Any binder for a small, compact domain faces a chemical trade: it has to bury enough nonpolar surface to hold on, while compensating the polar groups it strips of water. The target here is an HMA domain-containing protein from Alteromonadaceae, and the binder is a helical minibinder of 71 residues. All the structures and binding effects below are computed predictions, and none is a measurement.

Target sequence: MMKITTDFVRYLNIFIFAVLLGTSFNAAQAEESVSTDVRTATLAVENMTCAMCPITVKKSLTNLEGVIDADVNFDHKTAKVVYHENSVSIEQLTKATTNVGYPSVVSK

Starting binder: SHMRERRKQIIRTILRLAIAVRRNPEAMKEVARIAKRLKAEYPEEFEEVFDEIYRREGDKAEEAYLKILDA

Each round changes the best design so far, which I call the incumbent, and is judged against it.

Round 1 puts glutamine in place of the binder's Glu47, on helix 3, and glutamate in place of its Asp70, on helix 4. The starting design has no reliable docked position, so neither old residue has known partners. The variant shows reduced predicted binding. It cannot be placed reliably either, which leaves no contacts to explain the result, and the starting design stays.

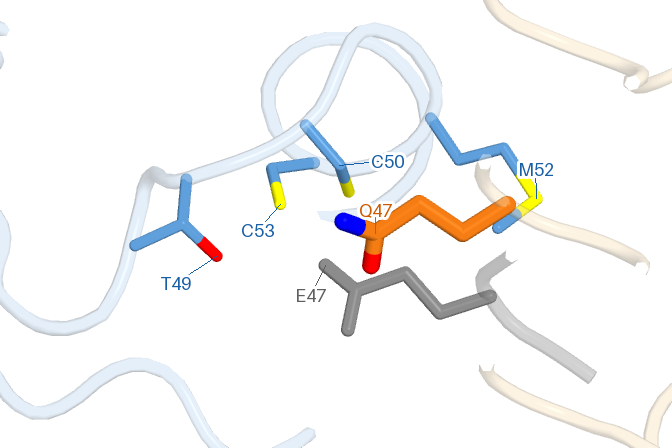
Glutamine in place of Glu47 near the target's Thr49, Cys50, Met52 and Cys53, with the old side chain gray, the new one orange and target residues blue. Throughout, dashed lines are the polar contacts of just the one model drawn; a bond that most other predictions lack is treated as absent in the text.

Round 2 tries serine in place of Glu47 and arginine in place of Asp51, both on helix 3, with tryptophan in place of Tyr65 on helix 4. Again, the old residues have no dependable contacts. This combination is classed as affinity-enhancing in the prediction and becomes the incumbent.

There is now a defined interface. Ser47 rests against the target's Cys50 and hydrogen-bonds to the backbone of its Ala51, while Arg51 lies against that same alanine. Trp65 covers Met52 and Ile55 on the adjoining target helix and hydrogen-bonds to Thr56. A small hydroxyl suits an exposed loop backbone, and an indole offers both a broad nonpolar face and an NH donor. Removing two negative charges may also help, but this round cannot divide the credit among the changes.

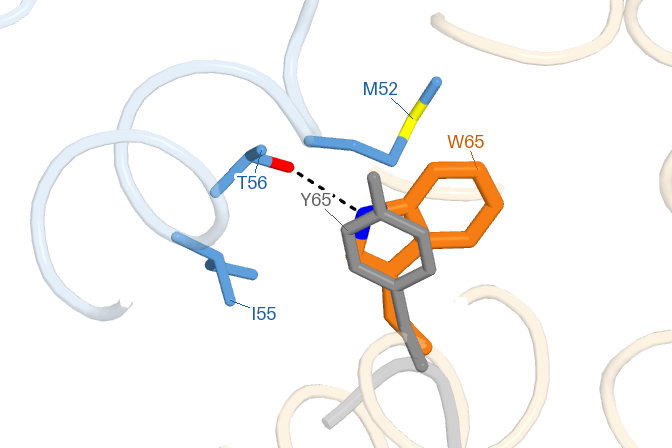
Tryptophan in place of Tyr65, with the target's Met52, Ile55 and Thr56.

Round 3 puts leucine in place of Tyr54, a helix 3 residue that leans on the target's Ile55. Compared with the incumbent, this binder shows a predicted gain in affinity, so the leucine is kept. Leu54 makes no consistent contact with the target, so the contacts don't explain the gain. Perhaps the smaller side chain lets its neighbors settle better, or steadies the helix.

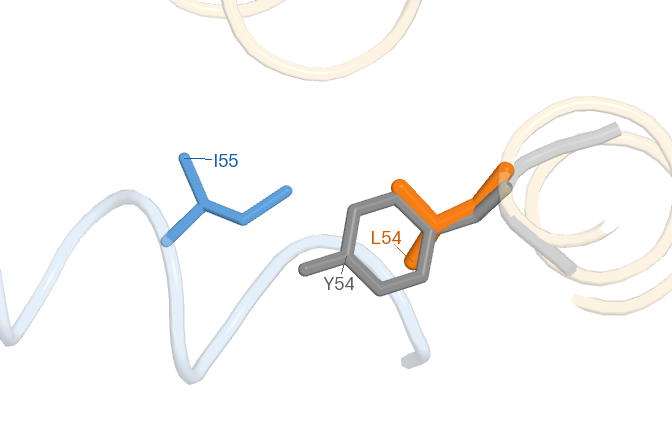
Leucine in place of Tyr54, with the target's Ile55.

Round 4 puts leucine in place of Phe50, whose ring reaches from helix 3 across the target's Ala51, Met52 and Ile55. The predicted effect on binding is strongly detrimental, and Phe50 stays. The variant no longer docks convincingly. Leucine is also hydrophobic, so the likely issue is size and shape: a flat ring can span three residues that a smaller, branched side chain covers poorly.

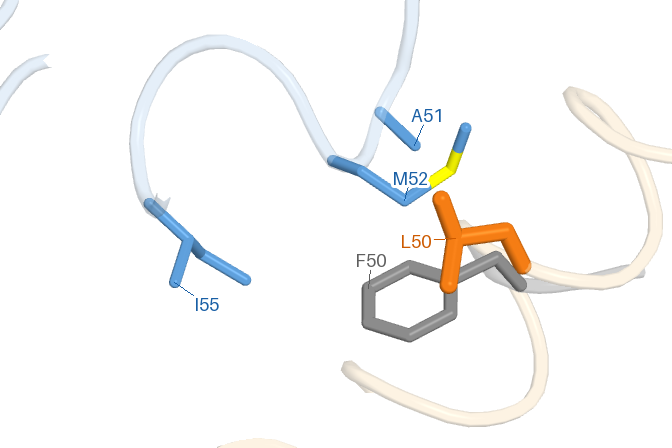
Leucine in place of Phe50, overlaid on the earlier design's pose, with the target's Ala51, Met52 and Ile55.

Round 5 puts proline in place of Gly58, at the start of helix 4, where the glycine has no lasting contact with the target. The variant shows improved predicted binding and takes over as incumbent. Pro58 makes no steady contact either, but farther along the helix the binder's Asp70 gains a salt bridge to the target's Lys59. Proline restricts the backbone and is well tolerated at the beginning of a helix, so it may help hold helix 4 in a useful orientation.

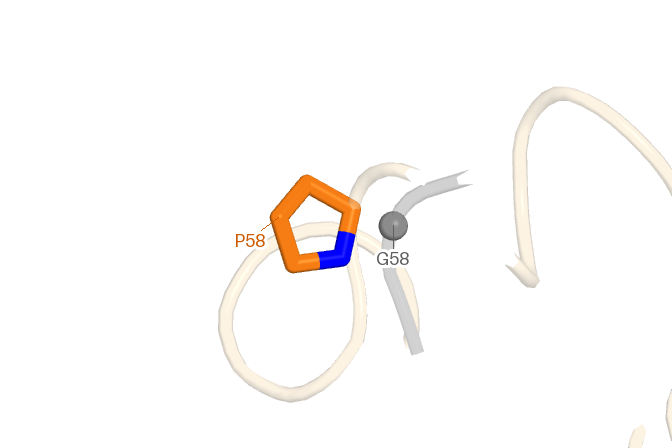
Proline in place of Gly58, with no target residue near enough to draw.

Round 6 puts glycine in place of Ser47, which touches the target's Cys50 and hydrogen-bonds to the Ala51 backbone. The prediction classes this as strongly affinity-reducing, so serine remains. No trustworthy pose survives. Glycine has no hydroxyl to offer the loop and tends to loosen a helix, and either could account for the loss.

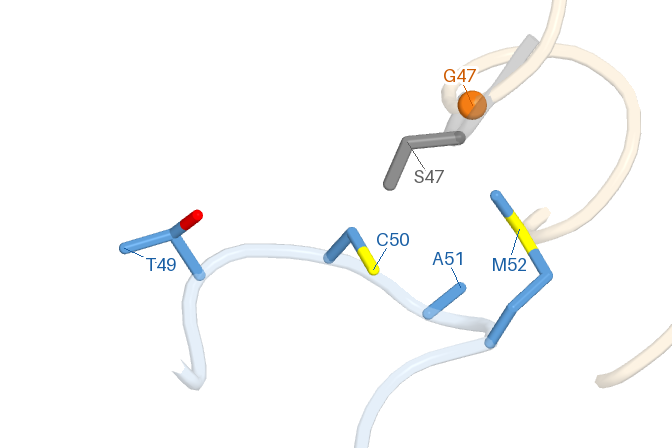
Glycine in place of Ser47, with the target's Thr49, Cys50, Ala51 and Met52.

Round 7 makes two changes on helix 4: isoleucine in place of Leu66 and tyrosine in place of Asp70. Leu66 sits against the target's Ile55 and Lys59, and Asp70 holds the salt bridge to that lysine. Relative to the incumbent, the binder with both is predicted to gain affinity, and both are carried forward.

Ile66 keeps the same two partners. Tyr70 gives up the salt bridge, lies along Lys59 and hydrogen-bonds to the target's Asn63. Much of a lysine side chain is hydrocarbon, and covering it with a ring can be worth more than an ion pair exposed to water. That is a plausible reading, though a better fit from isoleucine could contribute too.

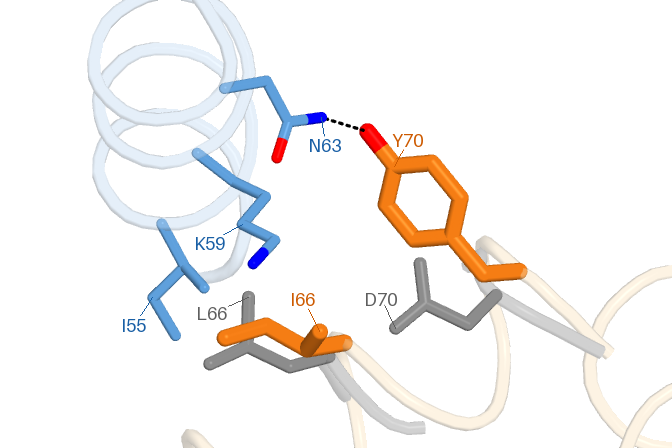
Isoleucine in place of Leu66 and tyrosine in place of Asp70, with the target's Ile55, Lys59 and Asn63.

Round 8 puts phenylalanine in place of Trp65, which covers the target's Met52 and Ile55 and hydrogen-bonds to Thr56. The computed effect on binding is very unfavorable, and the tryptophan stays. The variant's placement becomes uncertain. Phenylalanine has a smaller ring system and no donor, so the position probably needs the indole's area, its NH, or both. That also fits the lack of a defined pose in the early designs with tyrosine here.

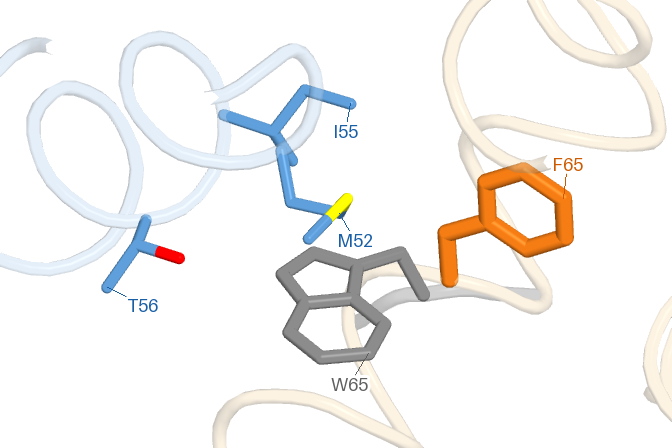
Phenylalanine in place of Trp65, overlaid on the earlier design's pose, with the target's Met52, Ile55 and Thr56.

Round 9 puts alanine in place of Glu62, a helix 4 residue in contact with the target's Ile55. The variant shows sharply reduced predicted binding and is dropped. It has no dependable pose. Glutamate may seem an odd partner for isoleucine, but its methylene groups can pack while the carboxylate stays in water, and alanine lacks that reach. The negative charge might also suit the nearby target lysines, although no salt bridge from Glu62 is seen.

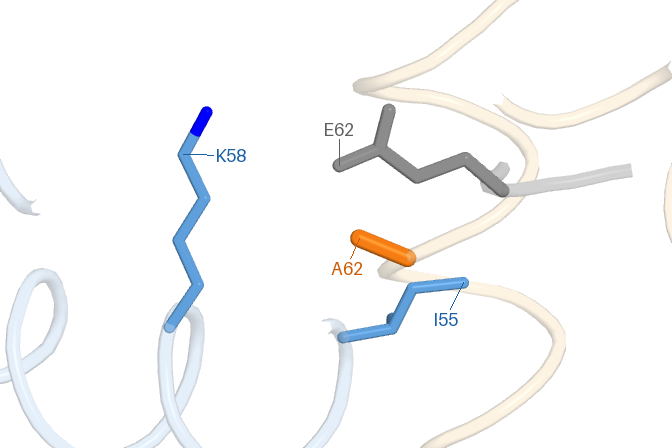
Alanine in place of Glu62, with the target's Ile55 and Lys58.

Round 10 combines tryptophan in place of Phe46, leucine in place of Phe50 and asparagine in place of Glu62. Phe46, on helix 3, touches the target's Met52; Phe50 spans Ala51, Met52 and Ile55; and Glu62 meets Ile55. The set is classed as strongly affinity-reducing by prediction, so the incumbent holds. The docking is again unreliable. Leucine at 50 was enough to do this in round 4, so we learn little about the other two changes.

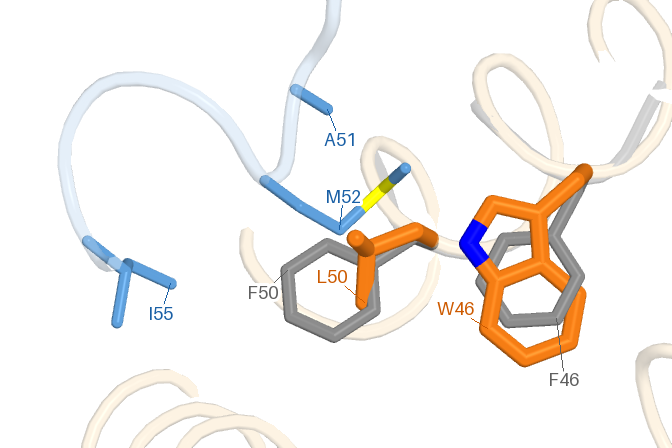
Leucine in place of Phe50 and tryptophan in place of Phe46, overlaid on the earlier design's pose, with the target's Ala51, Met52 and Ile55.

Round 11 puts glutamine in place of Ser47, the residue that meets the target's Cys50 and bonds to the Ala51 backbone. Against the incumbent, this binder shows a large predicted loss of affinity, and serine is retained.

Yet Gln47 keeps both interactions and adds a contact with Met52, so a list of contacts would mislead you here. A longer, more flexible side chain may pay more to hold the same hydrogen bond, or may crowd the loop. Together with the glycine result, this suggests that the position needs a polar group on a short side chain.

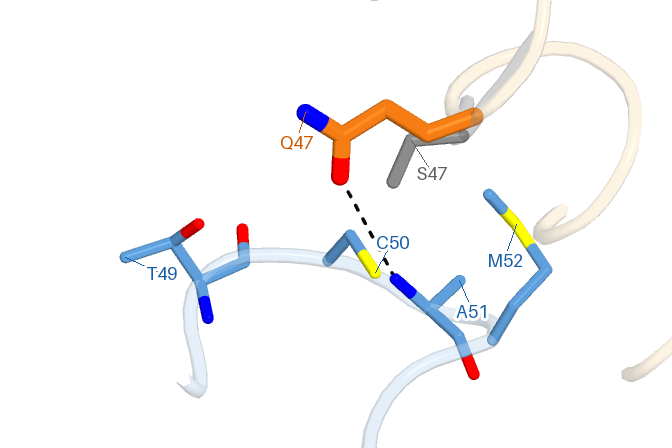
Glutamine in place of Ser47, with the target's Thr49, Cys50, Ala51 and Met52.

Round 12 puts asparagine in place of Leu69 and proline in place of Tyr70, near the end of helix 4. Leu69 rests on the target's Thr56, while Tyr70 lies along Lys59 and bonds to Asn63. The modelled effect on binding is severely detrimental, and neither change is kept. The complex loses its defined arrangement. Asparagine makes a nonpolar contact polar, and proline removes the phenol and probably disrupts the helix's last turn. Either could be responsible.

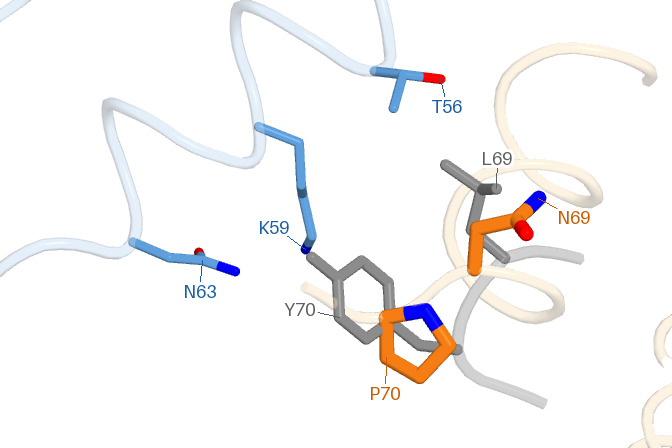
Proline in place of Tyr70 and asparagine in place of Leu69, with the target's Thr56, Lys59 and Asn63.

Round 13 tries glutamate in place of Arg51 and methionine in place of Leu54. Arg51 lies against the target's Ala51, and in the current incumbent Leu54 just grazes Ala51 and Ile55. The variant shows reduced predicted binding, so the incumbent stands. Glu51 only brushes the alanine, while Met54 makes proper contact with Ile55. The shorter side chain or reversed charge at 51 may be the cost. But Tyr54 also touched Ile55 and ranked below leucine, so closer contact from 54 need not be a benefit.

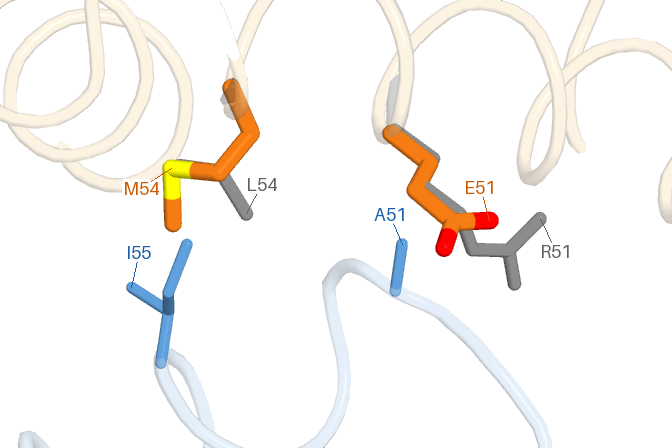
Methionine in place of Leu54 and glutamate in place of Arg51, with the target's Ala51 and Ile55.

Round 14 returns to leucine in place of Phe50, now in the binder that carries Pro58, Ile66 and Tyr70. The ring still covers the target's Ala51, Met52 and Ile55. The predicted classification is strongly affinity-reducing, and phenylalanine stays. As before, no credible pose remains, which suggests that the gains on helix 4 cannot make up for this central contact.

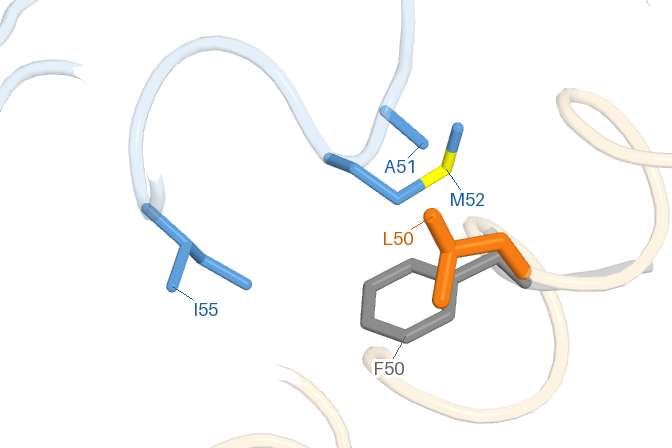
Leucine in place of Phe50 in the later binder, overlaid on the preceding pose, with the target's Ala51, Met52 and Ile55.

Round 15 puts phenylalanine in place of Ile66, which nestles against the target's Ile55 and Lys59. Compared with the incumbent, the binder is predicted to lose a great deal of affinity, so isoleucine remains. The variant cannot be positioned with confidence. Leucine and isoleucine both support a defined interface here, so the space probably fits a medium aliphatic side chain and is too tight for a rigid ring.

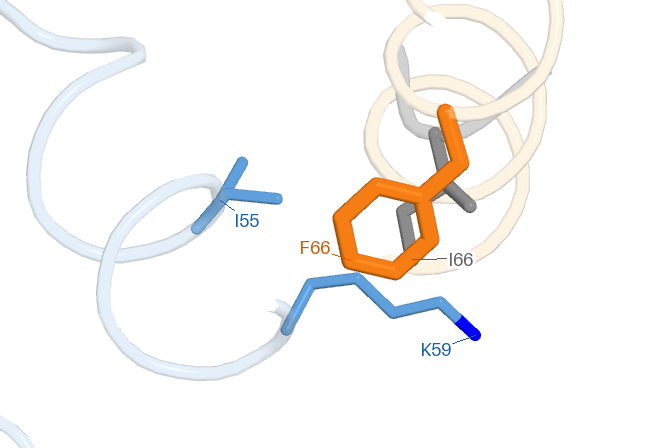
Phenylalanine in place of Ile66, with the target's Ile55 and Lys59.

Round 16 brings tyrosine in place of Phe46, phenylalanine in place of Leu54 and glutamate in place of Leu69. Phe46 contacts the target's Met52, Leu54 skims Ala51 and Ile55, and Leu69 sits on Thr56. The predicted effect on binding is heavily detrimental, and all three are discarded. There is no reliable pose to inspect. A hydroxyl beside Met52, renewed bulk at 54 and a charge against Thr56 are all possible causes, and none is tested alone.

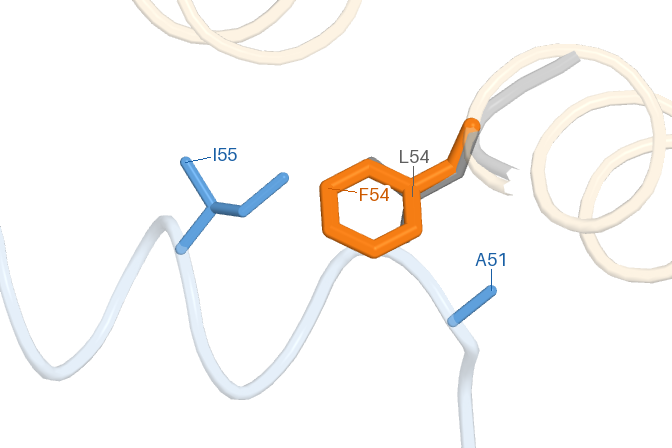
Phenylalanine in place of Leu54, overlaid on the earlier design's pose, with the target's Ala51 and Ile55.

Round 17 pairs methionine in place of Leu54 with phenylalanine in place of Trp65. The leucine lightly touches the target's Ala51 and Ile55, and the tryptophan covers Met52 and Ile55 while bonding to Thr56. The variant shows greatly reduced predicted binding and is set aside. Its docking is uncertain, as in round 8. Losing the indole is probably sufficient, and methionine does not rescue it.

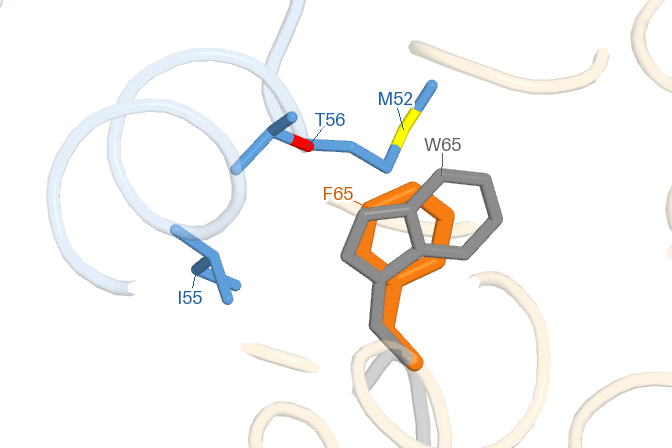
Phenylalanine in place of Trp65, overlaid on the earlier design's pose, with the target's Met52, Ile55 and Thr56.

The best design overall is the one from round 7. It carries Ser47, Arg51, Leu54, Pro58, Trp65, Ile66 and Tyr70, has a confidently modelled interface, and is predicted to bind far better than the start.

Final binder: SHMRERRKQIIRTILRLAIAVRRNPEAMKEVARIAKRLKAEYPEEFSEVFREILRREPDKAEEAWIKILYA

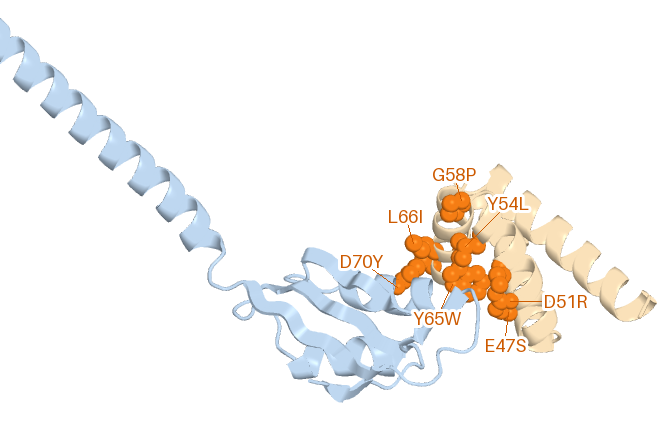
The whole final complex, with the target pale blue, the binder pale orange and the side chains that differ from the start as orange spheres.

What the predictions favor for this target is a close-fitting nonpolar cover over its Ala51, Met52 and Ile55, with hydrogen bonds around the edge. The binder's Phe50 and Trp65 form the center, and smaller substitutes fare badly at both. Around them, Phe46 and Lys39, the latter from helix 2, contact the target's Met52. A medium aliphatic residue at binder position 66 and the long side chain of Glu62 flank the target's Ile55, and Leu69 covers its Thr56.

At the loop end, the predictions favor serine at binder position 47 for the target's Ala51 backbone. At the other end, the best design uses Tyr70 against the target's Lys59 and Asn63. That tyrosine and Arg51 were only ever changed alongside other residues, so their individual value is less certain. Leu54 and Pro58 each help with little or no direct contact.

The changes to avoid in the binder, on these predictions, are shrinking the two central aromatics, putting a ring at 66, trimming Glu62 to alanine, and either removing or lengthening the side chain at 47. More tentatively, avoid polar residues at 69, proline at 70 and aromatic bulk at 54.